Side-chain replacements in a minibinder against an N-acetyltransferase domain

The target is an N-acetyltransferase domain-containing protein. Its site spans helices, strands and loops, and mixes nonpolar patches with charged side chains.

Target sequence: MQIRHADLDSPAFAALLGEHRAAMQATAPAESQHALDLDGLRHPDVRVWTLHDGDALLGCGALQRLDGAHAEIKSMRTARAHLRKGVARTMLEHLLAEARASGYRCVSLETGSMAYFEAARRLYAAFGFTECAPFGRYTADPNSIFMTLELQGAHAHAADR

Starting 81-residue minibinder: GEPFSPMNQAEFNAFNREVDFDAFLRAYLEEDGEERMREILEGLSPRQQRKMLRALVYVDLKFGGIDQEDIAFFAEFVRRN

Structure prediction before any mutation:
Amino acid sequence: MQIRHADLDSPAFAALLGEHRAAMQATAPAESQHALDLDGLRHPDVRVWTLHDGDALLGCGALQRLDGAHAEIKSMRTARAHLRKGVARTMLEHLLAEARASGYRCVSLETGSMAYFEAARRLYAAFGFTECAPFGRYTADPNSIFMTLELQGAHAHAADR
Amino acid sequence: GEPFSPMNQAEFNAFNREVDFDAFLRAYLEEDGEERMREILEGLSPRQQRKMLRALVYVDLKFGGIDQEDIAFFAEFVRRN
């Protein structure tokens, strides 16, 4: 499996991201649009990667700059045909390496509070993410759990040293 | 037909109280979840089926993680009713 910079013009990437969703967003209330559409992914503050196995696109993930010290992980997706193959883990490893290389001190994300998202929450917790208050322009939402990871100790938290 | 629009947060919260949407999403990931999901959809009125599709899109727009082929399957199911 190989990580690449995303080809935002690729039909395979558009399909993975949910091109039907982008078309529906043209008619949706603004408050429903927390995830980035294709136009949002072209923003200079957003960097997008894809994970491949040969010609197969397995998944994607993005890192959005919030400020000089803080980034958000967004647009994490794994193609259903490739679930349970470590795609999300591999992408998360890459995003955190990129965040560290870019000098960010903190990475945060929004995930769902429903049981459906428990596997995602467990994955993030295994990487050291912990629940936090809403960040950036987010507000409290019973359907959301916000999580954060400090990067200054690329090694374990001080208590784990 | 009418333009399809995702739910807003208030609509989603009301729908989640009306039906057990979390159980539907859990069935989505289980090995026999397609059969369970079909049973749930077949127990819903056509209006509720359209709301289920709108709720799926709401979740995908907000959190990601819903496969686009599955959304297309459900959209076809709703269109037939």

The binder's second helix lies along target Met114, Ala115 and Tyr116, its fourth reaches target Glu110 and Phe117, and its fifth begins beside target Arg80. All structures and outcomes here are computed predictions, not measurements. Each mutant is made from and compared with the incumbent, the best design so far.

Mutant 1. Phe63, in the binder's fourth helix, nestles among target Glu110, Thr111, Gly112, Phe117, Asn143 and Ser144. In this binder, Phe63Gln is predicted to reduce binding sharply. No reliable bound arrangement emerges, probably because a flexible amide cannot fill the space of an aromatic ring. Phenylalanine stays.

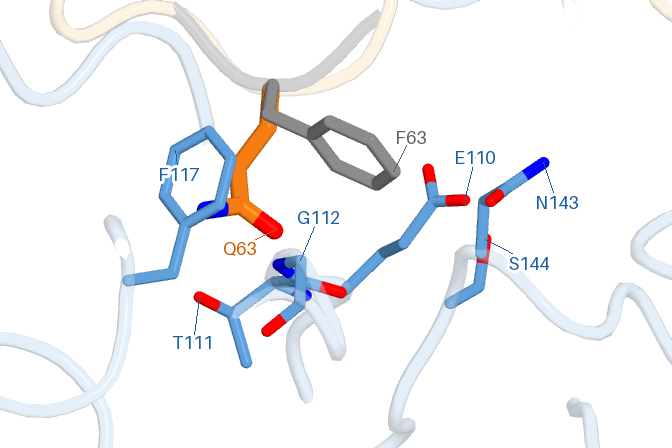
Phe63Gln, laid onto the incumbent's pose, with the old side chain gray, the new one orange and target residues including Glu110, Phe117 and Asn143 blue. Each close-up shows one of several predicted models, with close polar atoms joined by dashes; the text follows the consensus of the predictions, so the two can differ.

Mutant 2. Consider Gly33His, at a third-helix position with no steady target contact. Predicted affinity is raised, making this the incumbent. The histidine only grazes target Arg80. Binder Phe4 and Gln9 gain contacts with target Thr27 and Asp141, respectively, while binder Asp60 loses its salt bridge to target Arg21. These shifts do not clearly explain the gain.

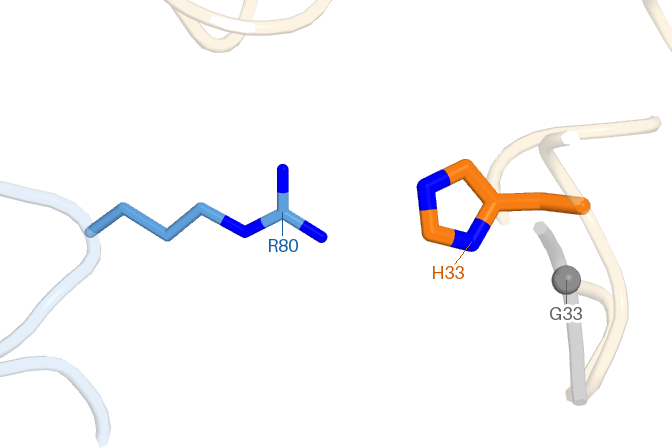
Gly33His beside target Arg80.

Mutant 3. Binder Asp67, in the loop before the fifth helix, lies against target Arg80 and forms a salt bridge with it. The expected effect of Asp67Pro is stronger binding, and the replacement is kept. Proline retains the packing, and binder Glu69 now meets the same arginine, although binder Asp60 loses a backbone hydrogen bond to target Arg77. A stiffer loop may outweigh the lost charge pair.

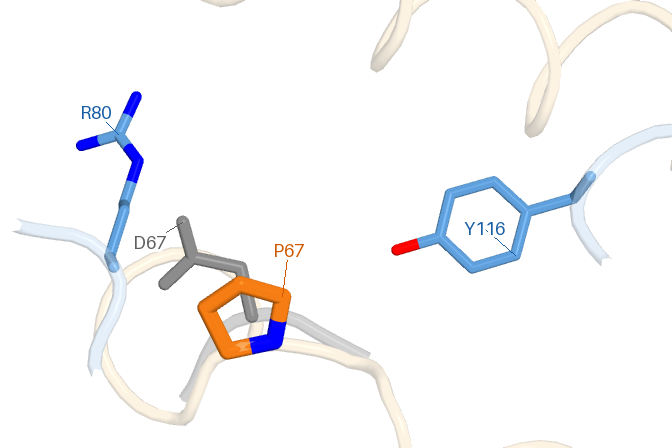
Asp67Pro with target Arg80 and Tyr116.

Mutant 4. Binder Ile66, in the same loop, rests on target Tyr116. The Ile66Leu mutant's computed affinity decreases, so isoleucine stays. Leucine touches the same tyrosine, leaving the loss unexplained by contacts; isoleucine's branching near the backbone may shape the loop better.

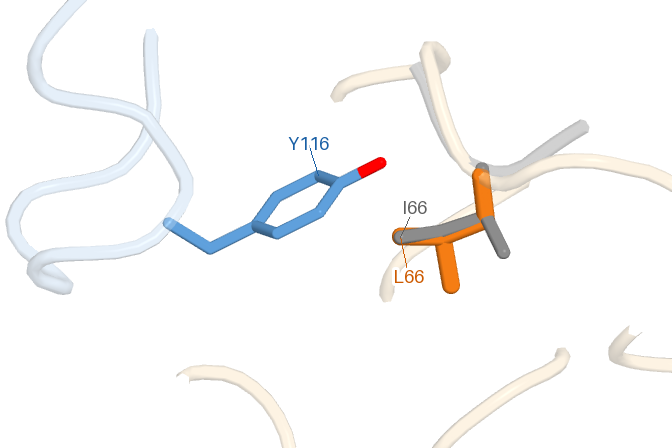
Ile66Leu beside target Tyr116.

Mutant 5. Tyr28Leu alters a second-helix residue that leans on target Tyr116. Modelled against the target, it improves on the incumbent and succeeds it. Leucine keeps that contact, and its backbone hydrogen-bonds to target Arg80. Binder Leu29 now meets target Tyr116, while target Met114 exchanges binder Phe21 and Asp22 for Phe63. The smaller side chain may let the helix settle more favorably.

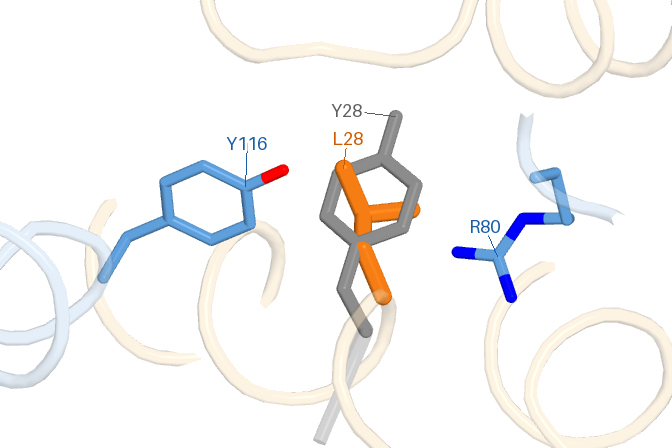
Tyr28Leu with target Arg80 and Tyr116.

Mutant 6. In the binder's second helix, Asp22 brushes target Met114 and Arg26 lies on target Ala115. Together, Asp22Gln and Arg26Met boost predicted binding, and both are carried forward. Gln22 sits against target Met114, and Met26 covers target Ala115 and Tyr116. Binder Val59 also reaches that methionine, and binder Asn16 gains a hydrogen bond to target Asn143. Uncharged side chains plausibly suit this nonpolar patch, but neither replacement can be credited alone.

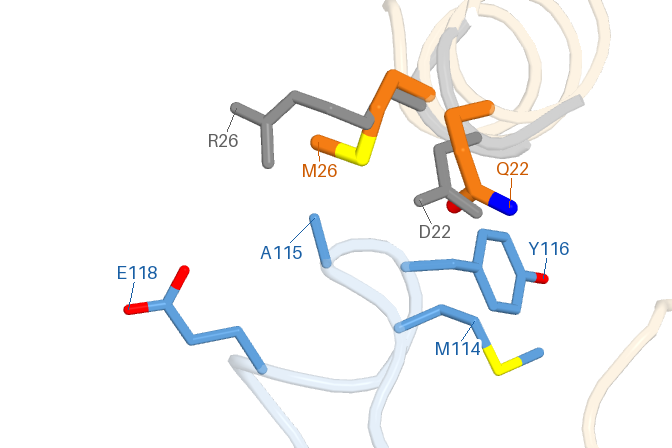
Asp22Gln and Arg26Met with target Met114, Ala115, Tyr116 and Glu118.

Mutant 7. Consider Asn16Phe, in the first helix, where asparagine touches target Met114 and hydrogen-bonds to target Asn143. Relative to the incumbent, predicted affinity is lowered, and asparagine is retained. The ring scarcely reaches the methionine, which also loses contact with binder Val59. The missing hydrogen bond is a likely cause.

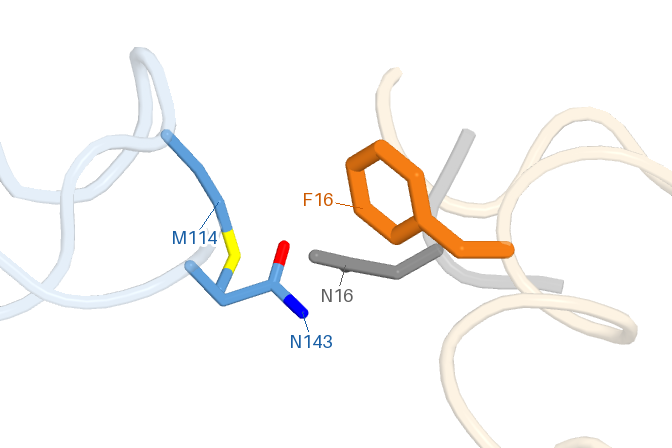
Asn16Phe with target Met114 and Asn143.

Mutant 8. Binder Phe12, in the first helix, rests on target Asn143, while binder Asp70, in the fifth, forms a salt bridge with target Arg80. The expected effect of Phe12Thr with Asp70Tyr is much weaker binding, and neither is kept. Threonine hardly reaches the asparagine, and tyrosine offers the arginine packing and a hydrogen bond but no charge. Binder Gln9 loses its hydrogen bond to target Asp141, and binder Asn13 and Asn16 lose theirs to target Asn143. Either replacement could be responsible.

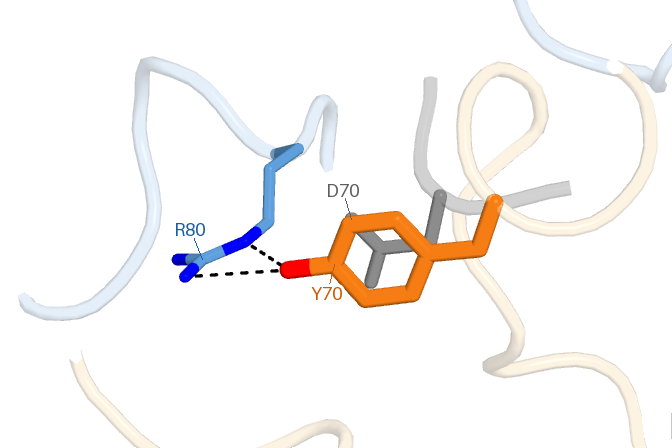
Asp70Tyr in the double mutant, beside target Arg80.

Mutant 9. Binder Glu31, in the loop after the second helix, forms a salt bridge with target Arg84. The Glu31Tyr mutant's computed affinity is roughly maintained, and the incumbent stands. Tyrosine finds no steady partner, and binder Gln22 leaves target Met114. The bridge apparently adds little, perhaps because water competes for both charges.

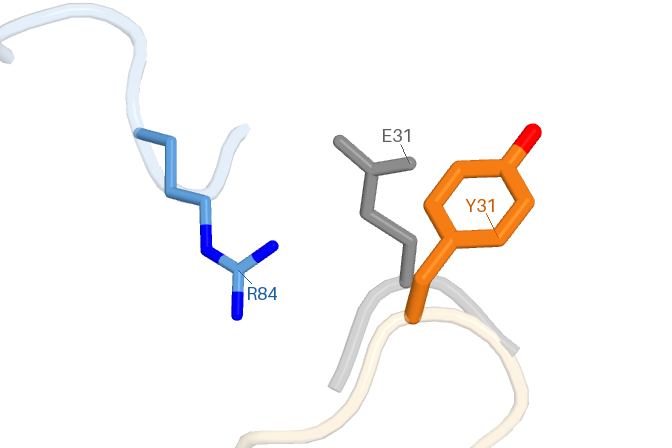
Glu31Tyr with target Arg84.

Mutant 10. Asp70Tyr alone replaces the binder carboxylate paired with target Arg80. The prediction is a large regression from the incumbent, which keeps aspartate. Tyrosine still lies against the arginine, but the salt bridge disappears, as do hydrogen bonds to it from binder His33 and the Leu28 backbone. Binder Asn16 also releases target Asn143. The carboxylate probably positions the arginine for its other partners. This replacement could account for mutant 8, leaving the effect of Phe12Thr unknown.

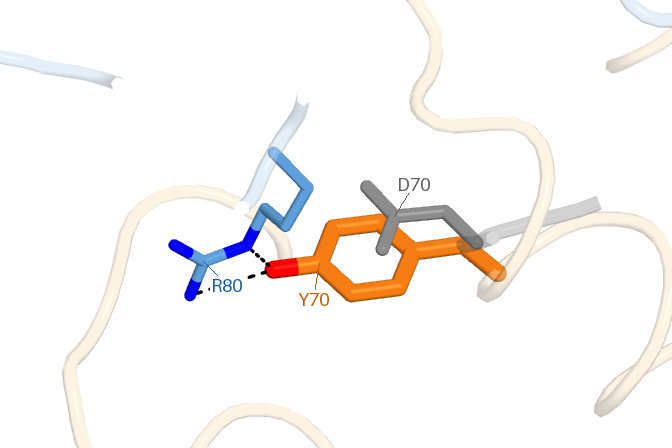
Asp70Tyr alone, beside target Arg80.

Mutant 11. Pro6, in the binder's opening loop, skims target Thr27, Ala28 and Pro29. In this binder, Pro6Phe does not appreciably alter predicted binding and is not adopted. The ring finds target Met24, but added packing from a presumably mobile segment may be worth little.

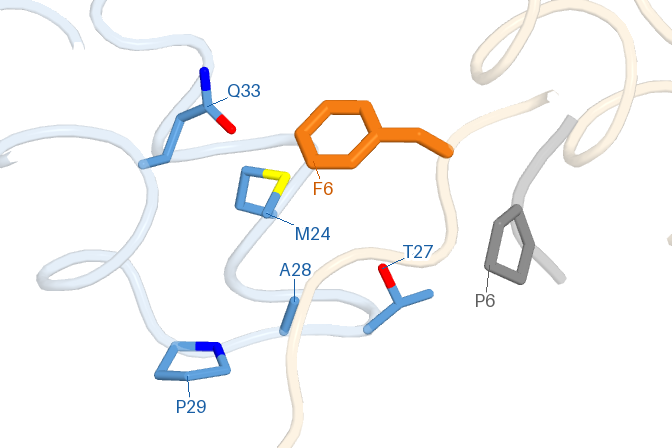
Pro6Phe with target Met24, Thr27, Ala28 and Pro29.

Mutant 12. Consider Gln68Leu, in the fifth helix, where glutamine contacts target Gly18 and His20 and hydrogen-bonds to the latter. Modelled affinity is lowered, so glutamine stays. Leucine meets target Ala15 and Glu19 instead, while target Met114 trades binder Gln22 for Phe12. Nonpolar contact seemingly fails to repay the lost hydrogen bond.

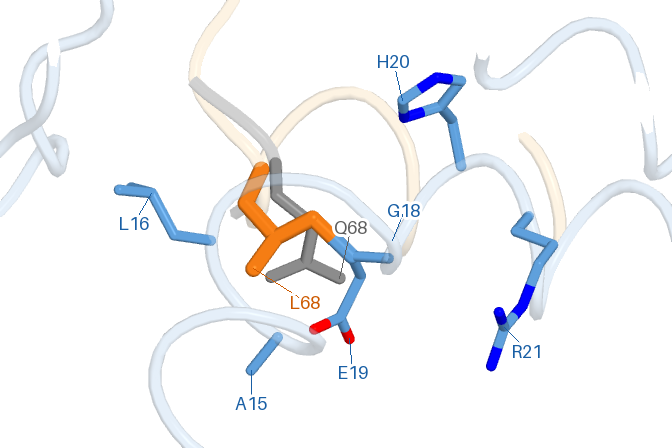
Gln68Leu with target Ala15, Gly18, Glu19 and His20.

Mutant 13. Binder Phe63 occupies its original pocket, now also lined by target Met114. The expected effect of Phe63Tyr is binding that is neither stronger nor weaker, and the incumbent remains. Tyrosine preserves the packing and adds hydrogen bonds to target Ser144 and the backbone of target Asn143. These may merely offset the cost of stripping water from the hydroxyl. Read with mutant 1, this suggests that the ring is what matters.

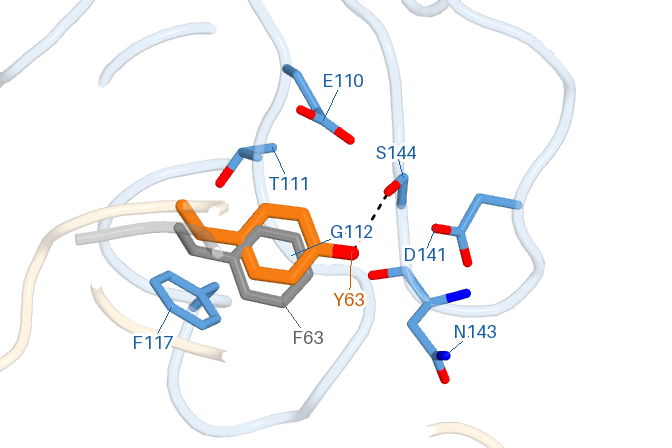
Phe63Tyr among target Glu110, Phe117, Asn143 and Ser144.

Mutant 14. In the binder's opening loop, Glu2 grazes target Ala23 and Thr27, and Pro6 skims target Thr27 through Pro29. With Glu2Ile and Pro6Ile, computed affinity is about maintained, and neither is retained. Ile2 brushes target Met24, which loses binder Val57, and Ile6 meets target Ser32. This loop again appears tolerant.

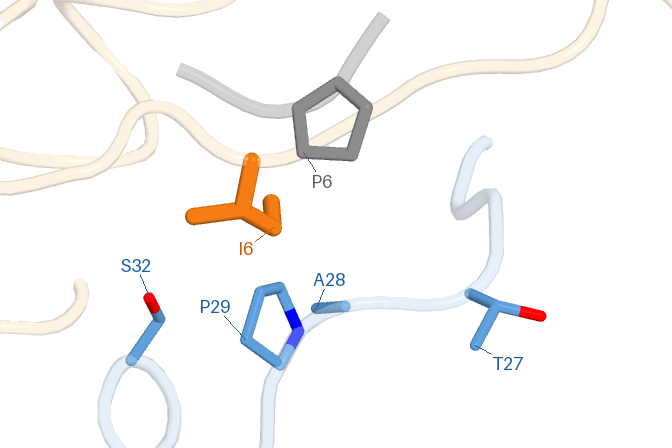
Pro6Ile with target Thr27, Ala28, Pro29 and Ser32.

Mutant 15. Binder His33 by now packs against and hydrogen-bonds to target Arg80, while binder Leu61, in the fourth helix, touches target Gln25. His33Asn with Leu61Tyr is a predicted regression, and the pair is dropped. Asparagine keeps the hydrogen bond without the packing, tyrosine shifts to target Gln33, and binder Glu31 gains a backbone hydrogen bond to target Arg80. Poorer cover of the arginine or the tyrosine's fit could be at fault.

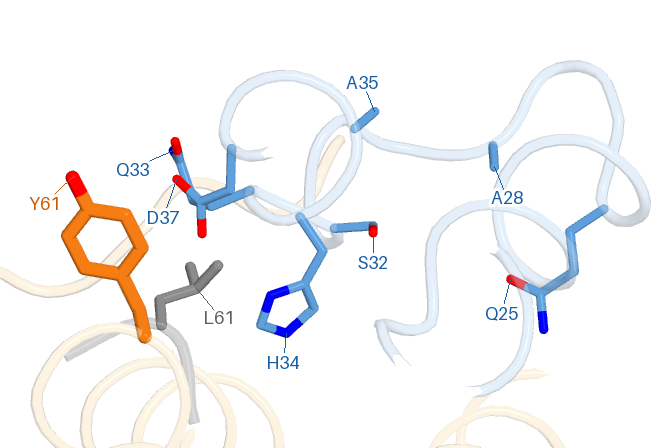
Leu61Tyr with target residues including Gln25, Ser32 and Gln33.

Mutant 16. Leu61Phe changes only the binder leucine that touches target Gln25. It leaves predicted binding essentially unaltered, and leucine stays. Phenylalanine has no steady target contact, so that packing seems dispensable. The loss in mutant 15 may therefore stem from His33Asn or the tyrosine hydroxyl, though neither is isolated.

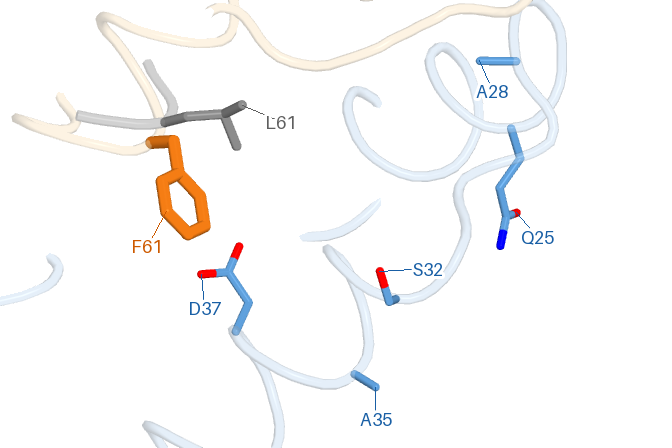
Leu61Phe with target residues including Gln25, Ala28 and Ser32.

Mutant 17. Consider Leu25Asp, in the second helix, where leucine presses on target Tyr116. Relative to the incumbent, predicted affinity is greatly lowered, and the replacement is rejected. Aspartate contacts target Met114, Ala115 and Tyr116, while binder Asn16 loses its hydrogen bond to target Asn143 and binder Gln22 leaves target Met114. Burying an unpaired charge probably costs far more than the wider contact returns.

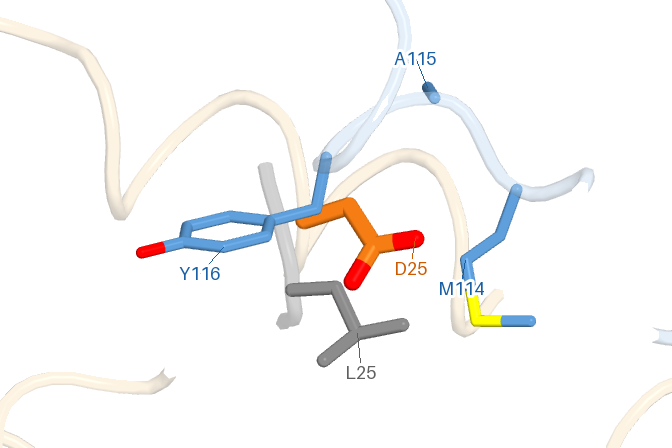
Leu25Asp with target Met114, Ala115 and Tyr116.

The best design overall is mutant 6, which carries Asp22Gln, Arg26Met, Tyr28Leu, Gly33His and Asp67Pro. It ranks far above the start, with a confidently predicted interface.

Final sequence: GEPFSPMNQAEFNAFNREVDFQAFLMALLEEDHEERMREILEGLSPRQQRKMLRALVYVDLKFGGIPQEDIAFFAEFVRRN

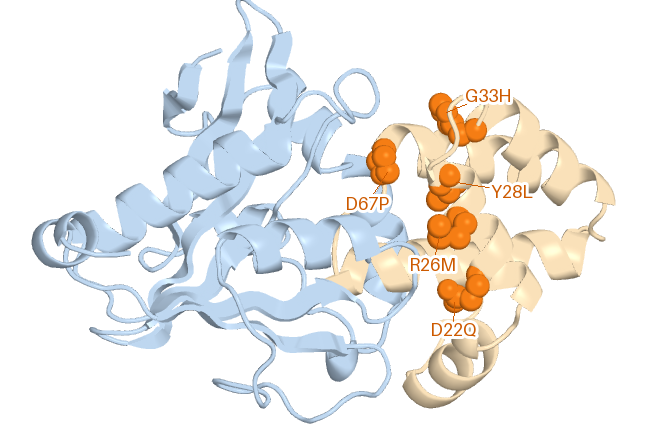
The final complex, with the target pale blue, the binder pale orange and side chains that differ from the start as orange spheres.

The predictions favor an aromatic ring, phenylalanine or tyrosine, at binder position 63, in the pocket beside target Phe117. Along target Met114 to Tyr116 they favor uncharged, mostly aliphatic binder residues: Leu25, Leu28, Ile66, and Gln22 together with Met26. Around target Arg80 they favor the binder's Asp70 carboxylate, accompanied by His33 and Pro67. Amides at binder positions 16 and 68 suit target Asn143 and His20, respectively.

Binder positions 2, 6 and 31 tolerate the replacements tried, and position 61 accepts phenylalanine, all without predicted gain. The changes most to avoid in the binder are losing the ring at 63, placing an acid at 25 and giving up the acid at 70, followed by trading the hydrogen-bonding amides at 16 and 68 for nonpolar side chains.